Nanobody substitutions against a DNA repair methyltransferase

The target is methylated-DNA--[protein]-cysteine S-methyltransferase from Alphaproteobacteria.

Target sequence: MKKLNGTKFQISVWKEIKKIPRGQTKTYKDIAVALKKPKSSRAVANACGKNPLLIEIPCHRVIRSDGKLGGYSGKGGMKQKRKLLKEEGAL

Starting nanobody, numbered sequentially along the chain: QLQLVESGGGLVQPGGSLRLSCEASGSDYDIFTAAWYRQAPGKQRELVAWILALGETDYADSVKGRFTISRDNAKNTVYLQMNSLRPEDTAIYYCAANIREDGLYKRHWGKGTPVTVSS

Computed backbone of the complex, before any changes:
């Protein structure tokens, strides 16, 4: 397993994302609340963008609370995020 | 318990139209994605159309220009308007929705409504 390089906050975000089952999603606000930092949704989204292990840490399963999908830092961007979610039945 | 209930299926002649409805039973639900799938006899279930909470849509190539998905959030209802129906549209049509439960959006399925397009 490769080492996770990041701030304490970034690592905590990535660990929460790893818990999201295939076929399900959480919002950035859900992650922020789980970390007991409910006003940190934007910081959570920024941490998702810095995800070093896109397959192992499934950041595509994190969406916006306003009903939009949000971004994706992997190759293909939003189109790839949609593809991954559709494949999993999460979209 | 939450149920998705499809209605509006039936027998229709080629070239005809049907409007399918899918209602989420119970209280006001937080639905992120709703979709219609179909399964013809002997074939795998396939995605027909989907719609996000804010109205973004997509369609299978085989139905583009003929089918329209829409949603009425006030009624917790999703619609599929099917125009210019063809015999190959014959299938059981299933509603699916990703609904927020316990901090997660989870996929739920309806029981299906049969559509037969026959001359």
């Amino acid at each position: 397993m490769k080492k996770l390089n990041g701030t304490k906050f970034q690592i905590s975000v990535w660990k929460e994302i790893k818990k999201i089952p295939r076929g399900q999603t959480k919002t950035y606000k859900d992650i922020a609340v789980a970390l007991k930092k409910p006003k940190s949704s934007r910081a959570v989204a920024n941490a998702c963008g810095k995800n070093p292990l896109l397959i192992e840490i499934p950041c595509h399963r994190v969406i916006r609370s306003d009903g939009k999908l949000g971004g994706y830092s992997g190759k293909g961007g939003m189109k790839q995020k949609r593809k991954l979610l559709k494949e999993e039945g999460a979209l | 318990q939450l149920q998705l209930v499809e209605s509006g299926g039936g027998l229709v002649q080629p070239g005809g139209s049907l409007r399918l409805s899918c209602e989420a039973s119970g209280s006001d639900y937080d639905i992120f994605t709703a979709a219609w799938y179909r399964q013809a006899p002997g074939k795998q279930r396939e995605l027909v159309a989907w719609i996000l909470a804010l109205g973004e849509t997509d369609y299978a190539d085989s139905v583009k220009g003929r089918f329209t998905i829409s949603r009425d959030n006030a009624k917790n209802t999703v619609y599929l308007q099917m125009n210019s129906l063809r015999p190959e549209d014959t299938a059981i049509y299933y509603c699916a929705a990703n609904i927020r439960e316990d901090g997660l959006y989870k996929r739920h399925w309806g029981k299906g409504t049969p559509v037969t397009v026959s001359s």

Every structure here is modelled, and every effect comes from a computed assessment of the interface rather than a measurement.

The first design makes the substitution E56W in the starting nanobody, our initial template, and is predicted to be very damaging. In the template, E56 of CDR2 forms a salt bridge with R82 on a target helix. With tryptophan, the nanobody has no reliable placement on the target. The lost charge, the added bulk or both could be responsible.

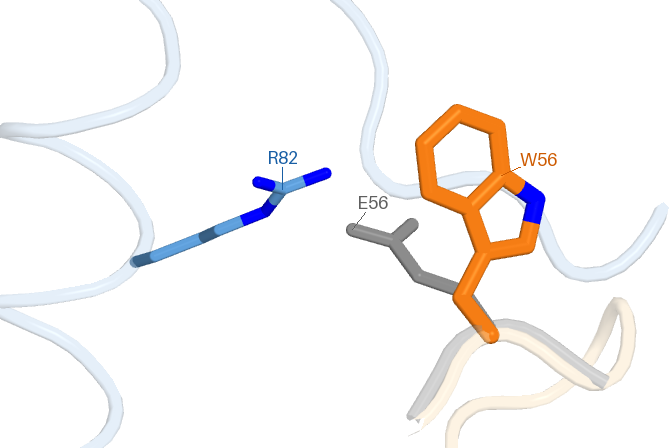
E56W laid onto the template's pose, with the old side chain in gray, the new one in orange and target R82 in blue. Only one of the repeated predictions is pictured each time, with dashes for its possible hydrogen bonds; some don't hold up in repeat predictions, and the text doesn't count them.

Y105P, in CDR3, is expected to reduce affinity sharply. Y105 rests against target I63, and its backbone hydrogen bonds to the backbone of target T25. The proline design yields no dependable model of the complex. Proline lacks an amide hydrogen and restricts the chain's shape, so it plausibly disrupts this backbone pairing.

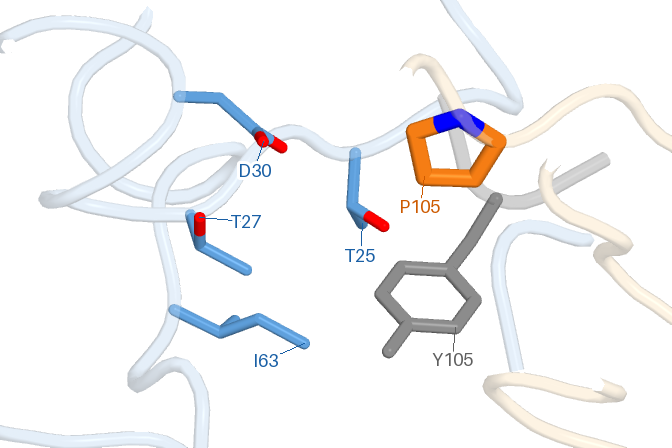
Y105P with target T25, T27, D30 and I63.

For Y29F/N98Q, predicted affinity is much lower. Y29 in CDR1 has no consistent contact with the target, whereas N98 in CDR3 hydrogen bonds to the backbone of target G89 and A90 and lies against A90. The new binding arrangement is uncertain. Glutamine's extra methylene might misplace the amide, but the two substitutions cannot be judged separately.

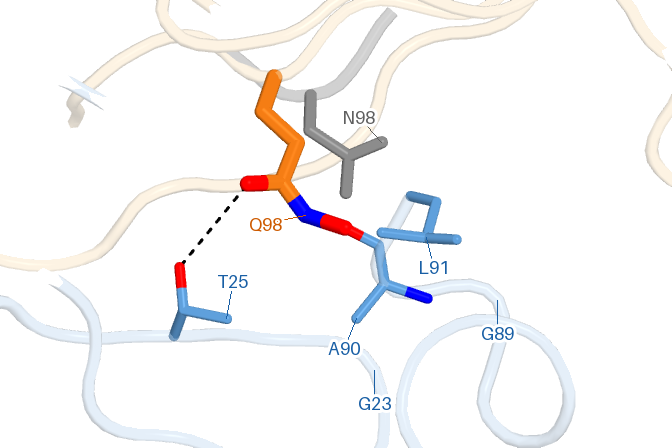
N98Q with target G23, T25, G89, A90 and L91.

G103S, in CDR3, is predicted to improve binding. The glycine only grazes target T25, K26 and D30. Serine sits against D30 and uses its own backbone to hydrogen bond with K26. Its small side chain may both fill a gap and steady the loop, since serine is less flexible than glycine. This design becomes the template.

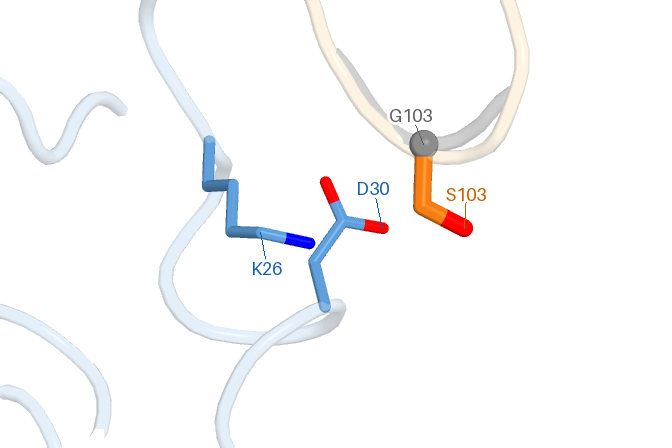
G103S with target K26 and D30.

In CDR2, D58Y is predicted to be harmful. D58 forms a salt bridge with target K86 in the starting design, though it only brushes that residue in the current template. Tyrosine finds no lasting contact, and the nanobody shifts. Its F32 trades target K68 and L69 for S65, its T33 leaves target L91, and its L52 gains target G67 and K68.

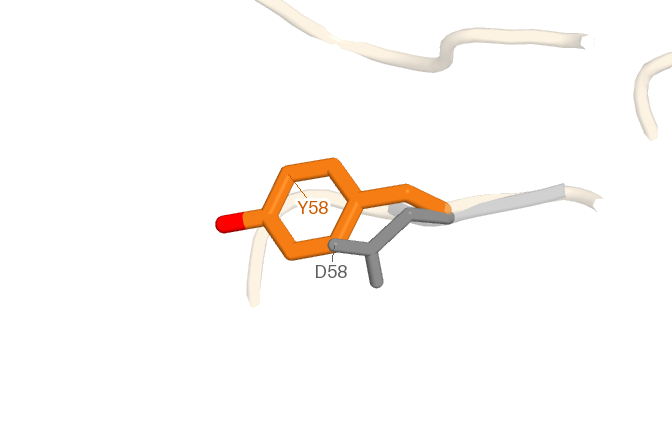
D58Y with the old binder laid onto the new pose and no target residue near enough to draw.

D58N is expected to reduce affinity as well. Asparagine makes no stable contact, and the nanobody moves with the same gains and losses. Because asparagine is nearly the size of aspartate, the likely common cause is the missing negative charge, which may help orient CDR2 toward target R82 and K86 even without close contact.

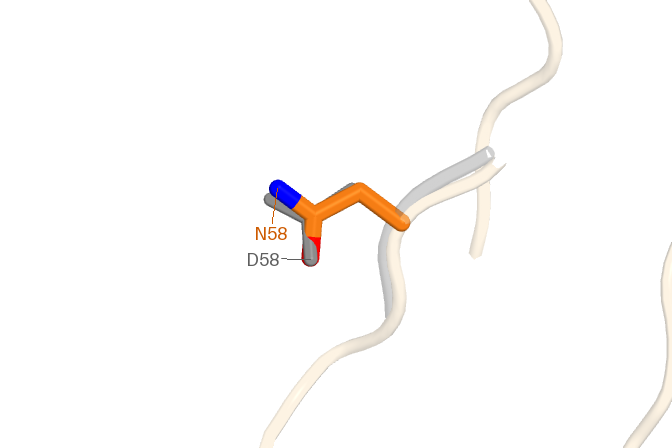
D58N with the old binder overlaid on the new pose and no target residue within drawing range.

The CDR3 pair L104D/R107L is predicted to impair binding severely. L104 lies against target Q24 and K26, while R107 touches target G89 and hydrogen bonds to the backbone of G89 and L91. No trustworthy complex emerges for the new design. One substitution puts a charge at a packing position and the other removes hydrogen bond donors, so either could matter.

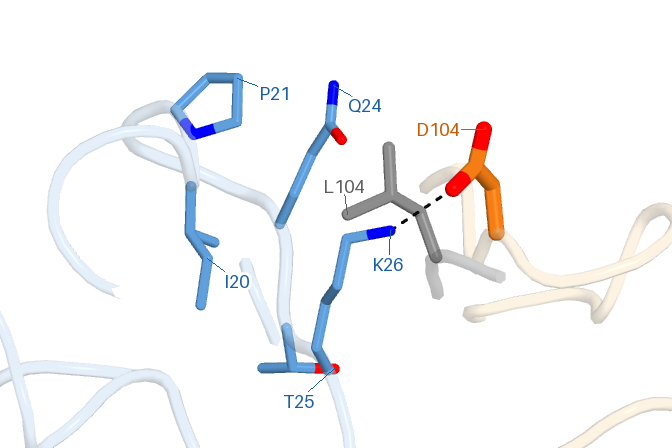
L104D with target I20, P21, Q24, T25 and K26.

With T33Y/K106N, predicted affinity is far lower. In the template, T33 of CDR1 contacts target L91 and K106 of CDR3 contacts target Q24. The new design cannot be positioned with confidence. Tyrosine may crowd L91, or asparagine may fall short of Q24, but neither substitution is tested alone.

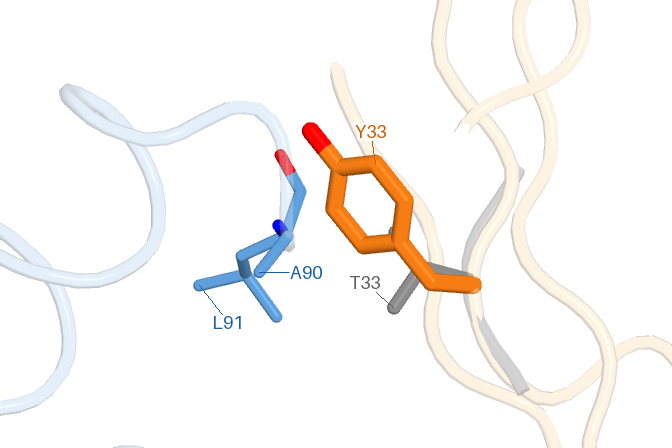
T33Y laid onto the template's pose, with target A90 and L91.

R100K is predicted to be highly damaging. R100 in CDR3 forms a salt bridge with target D30, and the lysine design has no well-defined binding mode. Lysine keeps the positive charge, which suggests that the site also depends on arginine's reach or on its flat guanidinium group, able to donate several hydrogen bonds.

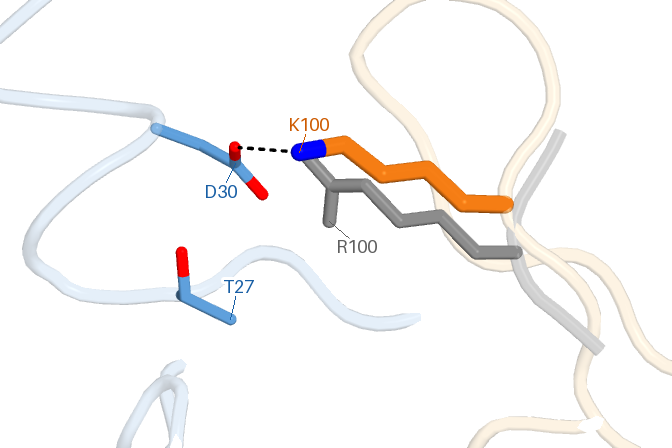
R100K with target T27 and D30.

F32E/L104T is expected to reduce affinity greatly. F32 in CDR1 nestles among the target loop residues I63, G67, K68 and L69, and the nanobody's L104 meets target Q24 and K26. The model is too uncertain to assign new contacts. Both substitutions remove nonpolar surface, and this design does not divide the cost between them.

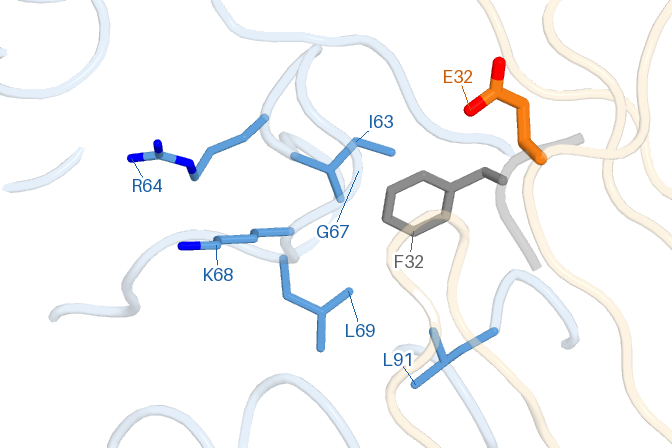
F32E laid onto the template's pose, with target I63, R64, G67, K68, L69 and L91.

Predicted affinity is much lower for R107V. Arginine hydrogen bonds to the backbone of G89 and L91 at the target's C-terminal end, and with valine the nanobody finds no convincing placement. A short hydrocarbon side chain has nothing to donate to backbone oxygens, which probably explains the loss.

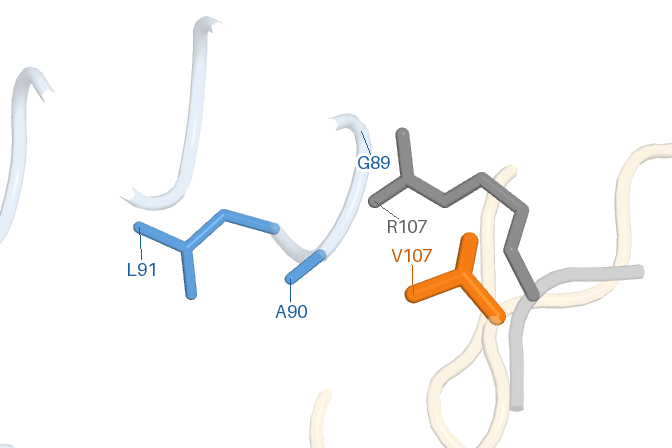
R107V with target G89, A90 and L91.

R107L alone is also predicted to be very harmful, again leaving the complex unresolved. Leucine reaches farther than valine but cannot replace arginine's hydrogen bonds either. This substitution is enough to account for the outcome of L104D/R107L, so the effect of L104D remains unknown.

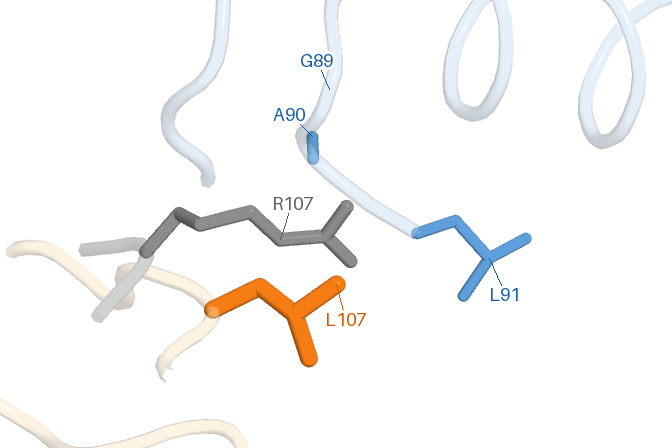
R107L with target G89, A90 and L91.

Y105T is predicted to impair binding. Threonine keeps the backbone hydrogen bond with target T25 but loses tyrosine's contact with target I63. Elsewhere, the nanobody's F32 parts from target K68 and L69, and its L52 from L69. Together with Y105P, this suggests two roles for the position: the backbone pairs with the target, and the ring supports the surrounding packing.

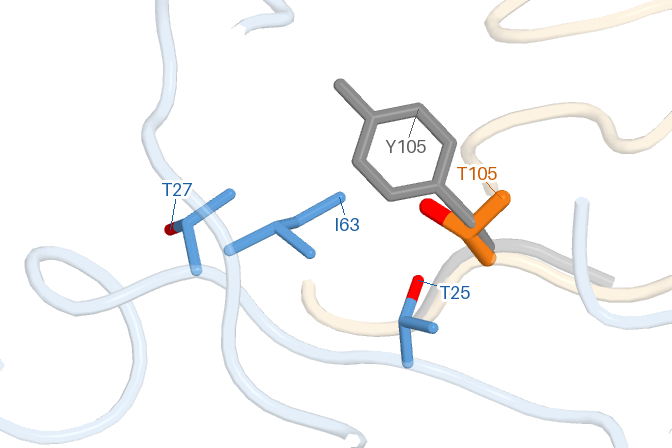
Y105T with target T25, T27 and I63.

F32W/W50F is predicted to be tolerated, with affinity about unchanged. At position 32, tryptophan keeps target I63, G67 and L69, exchanges K68 for T25 and L91, and hydrogen bonds to the G67 backbone. In CDR2, F50 retains W50's contacts with target R82 and L91 and adds K86. The nanobody's Y37 also gains a hydrogen bond to the L91 backbone. However, its L52 loses target L69, its L54 loses target G67, and its S103 loses the bond to target K26. The gains and losses may cancel, and the template stays as it is.

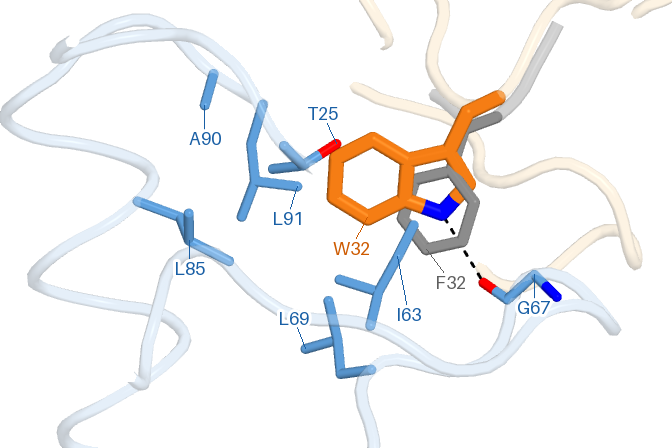
F32W with target T25, I63, G67, L69, L85, A90 and L91.

On its own, F32E is expected to reduce affinity steeply. The phenyl ring covers target I63, G67, K68 and L69, whereas glutamate gives no credible bound structure. Burying a carboxylate against this largely nonpolar patch is probably costly. F32E could therefore explain the F32E/L104T result without any contribution from L104T.

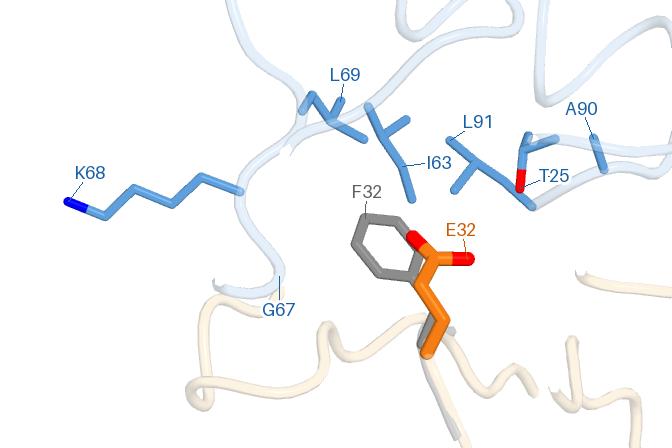
F32E with target T25, I63, G67, K68, L69, A90 and L91.

W50L is predicted to be advantageous. Tryptophan lies against target R82 and L91, while leucine lies against K86 and L91. The nanobody's D58 gains a salt bridge with R82, although its F32 loses contact with target K68. One reading is that the smaller side chain preserves hydrophobic packing while leaving R82 room to pair with D58. This design, carrying G103S and W50L, becomes the template.

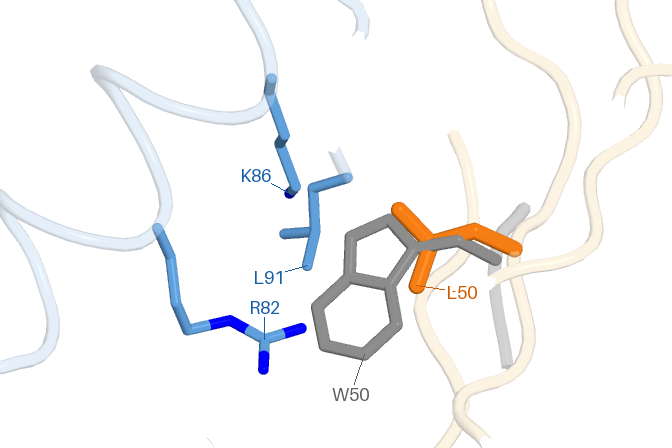
W50L with target R82, K86 and L91.

For R100E, predicted affinity is far lower. The substitution replaces the positive partner of target D30 with a like charge, and no reliable complex is modelled. Repulsion may contribute, but since lysine also fares badly here, losing arginine's particular geometry may be sufficient.

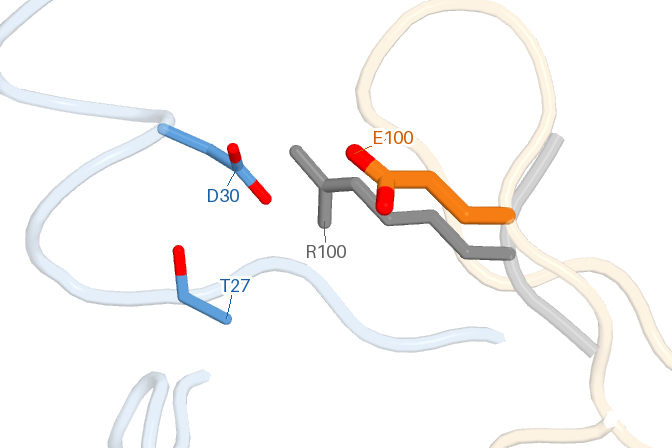
R100E with target T27 and D30.

L54I/L104V is expected to enhance affinity. I54 in CDR2 touches target G67 and K68, and V104 in CDR3 touches target Q24 and K26, just as the leucines do, so the contacts do not explain the gain. Both new side chains branch at the beta carbon and might stiffen their loops, but neither can be credited individually. Both enter the template.

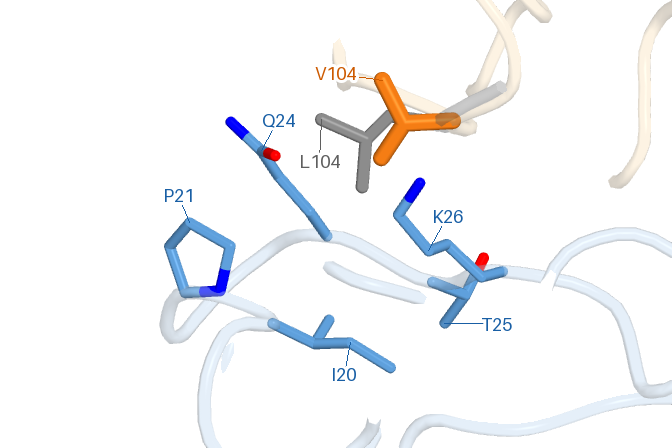
L104V with target I20, P21, Q24, T25 and K26.

E56D is predicted to be harmless, leaving binding essentially the same. Aspartate is one methylene shorter than glutamate yet still forms the salt bridge with target R82. Set beside E56W, this suggests that an acidic group matters more here than its exact reach. The template keeps E56.

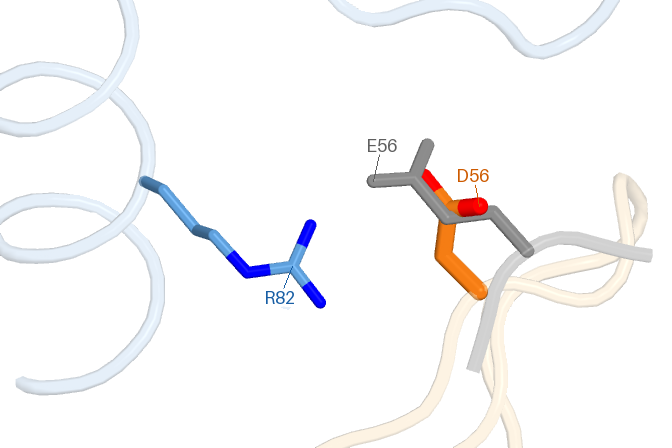
E56D with target R82.

The best design overall is W50L/L54I/G103S/L104V. Its interface is modelled with confidence, and its predicted affinity is much higher than that of the starting nanobody.

Final sequence: QLQLVESGGGLVQPGGSLRLSCEASGSDYDIFTAAWYRQAPGKQRELVALILAIGETDYADSVKGRFTISRDNAKNTVYLQMNSLRPEDTAIYYCAANIREDSVYKRHWGKGTPVTVSS

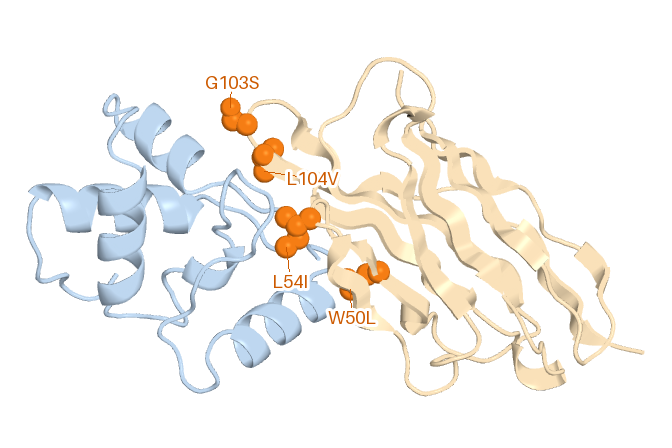
The whole final complex, with the target in pale blue, the nanobody in pale orange and the side chains that differ from the start as orange spheres.

Against this target, the predictions favor a CDR3 with precise polar contacts. They favor arginine at 100 for target D30, arginine at 107 for the backbone of target G89 and L91, and tyrosine at 105, which pairs with the backbone of target T25 while covering I63. Serine is preferred over glycine at 103, beside target K26. The best design also retains N98, K106 and CDR1's T33, although these are only varied in pairs.

For packing, the predictions favor an aromatic residue at nanobody position 32 against target I63, G67 and L69, leucine over tryptophan at 50 against target L91, and the combination of isoleucine at 54 and valine at 104. Opposite the target's helical R82 and K86, they favor acids: glutamate or aspartate at 56, and aspartate at 58. They argue against removing those negative charges, replacing either arginine (even with lysine at 100), putting glutamate at 32, or exchanging the tyrosine at 105 for proline or threonine.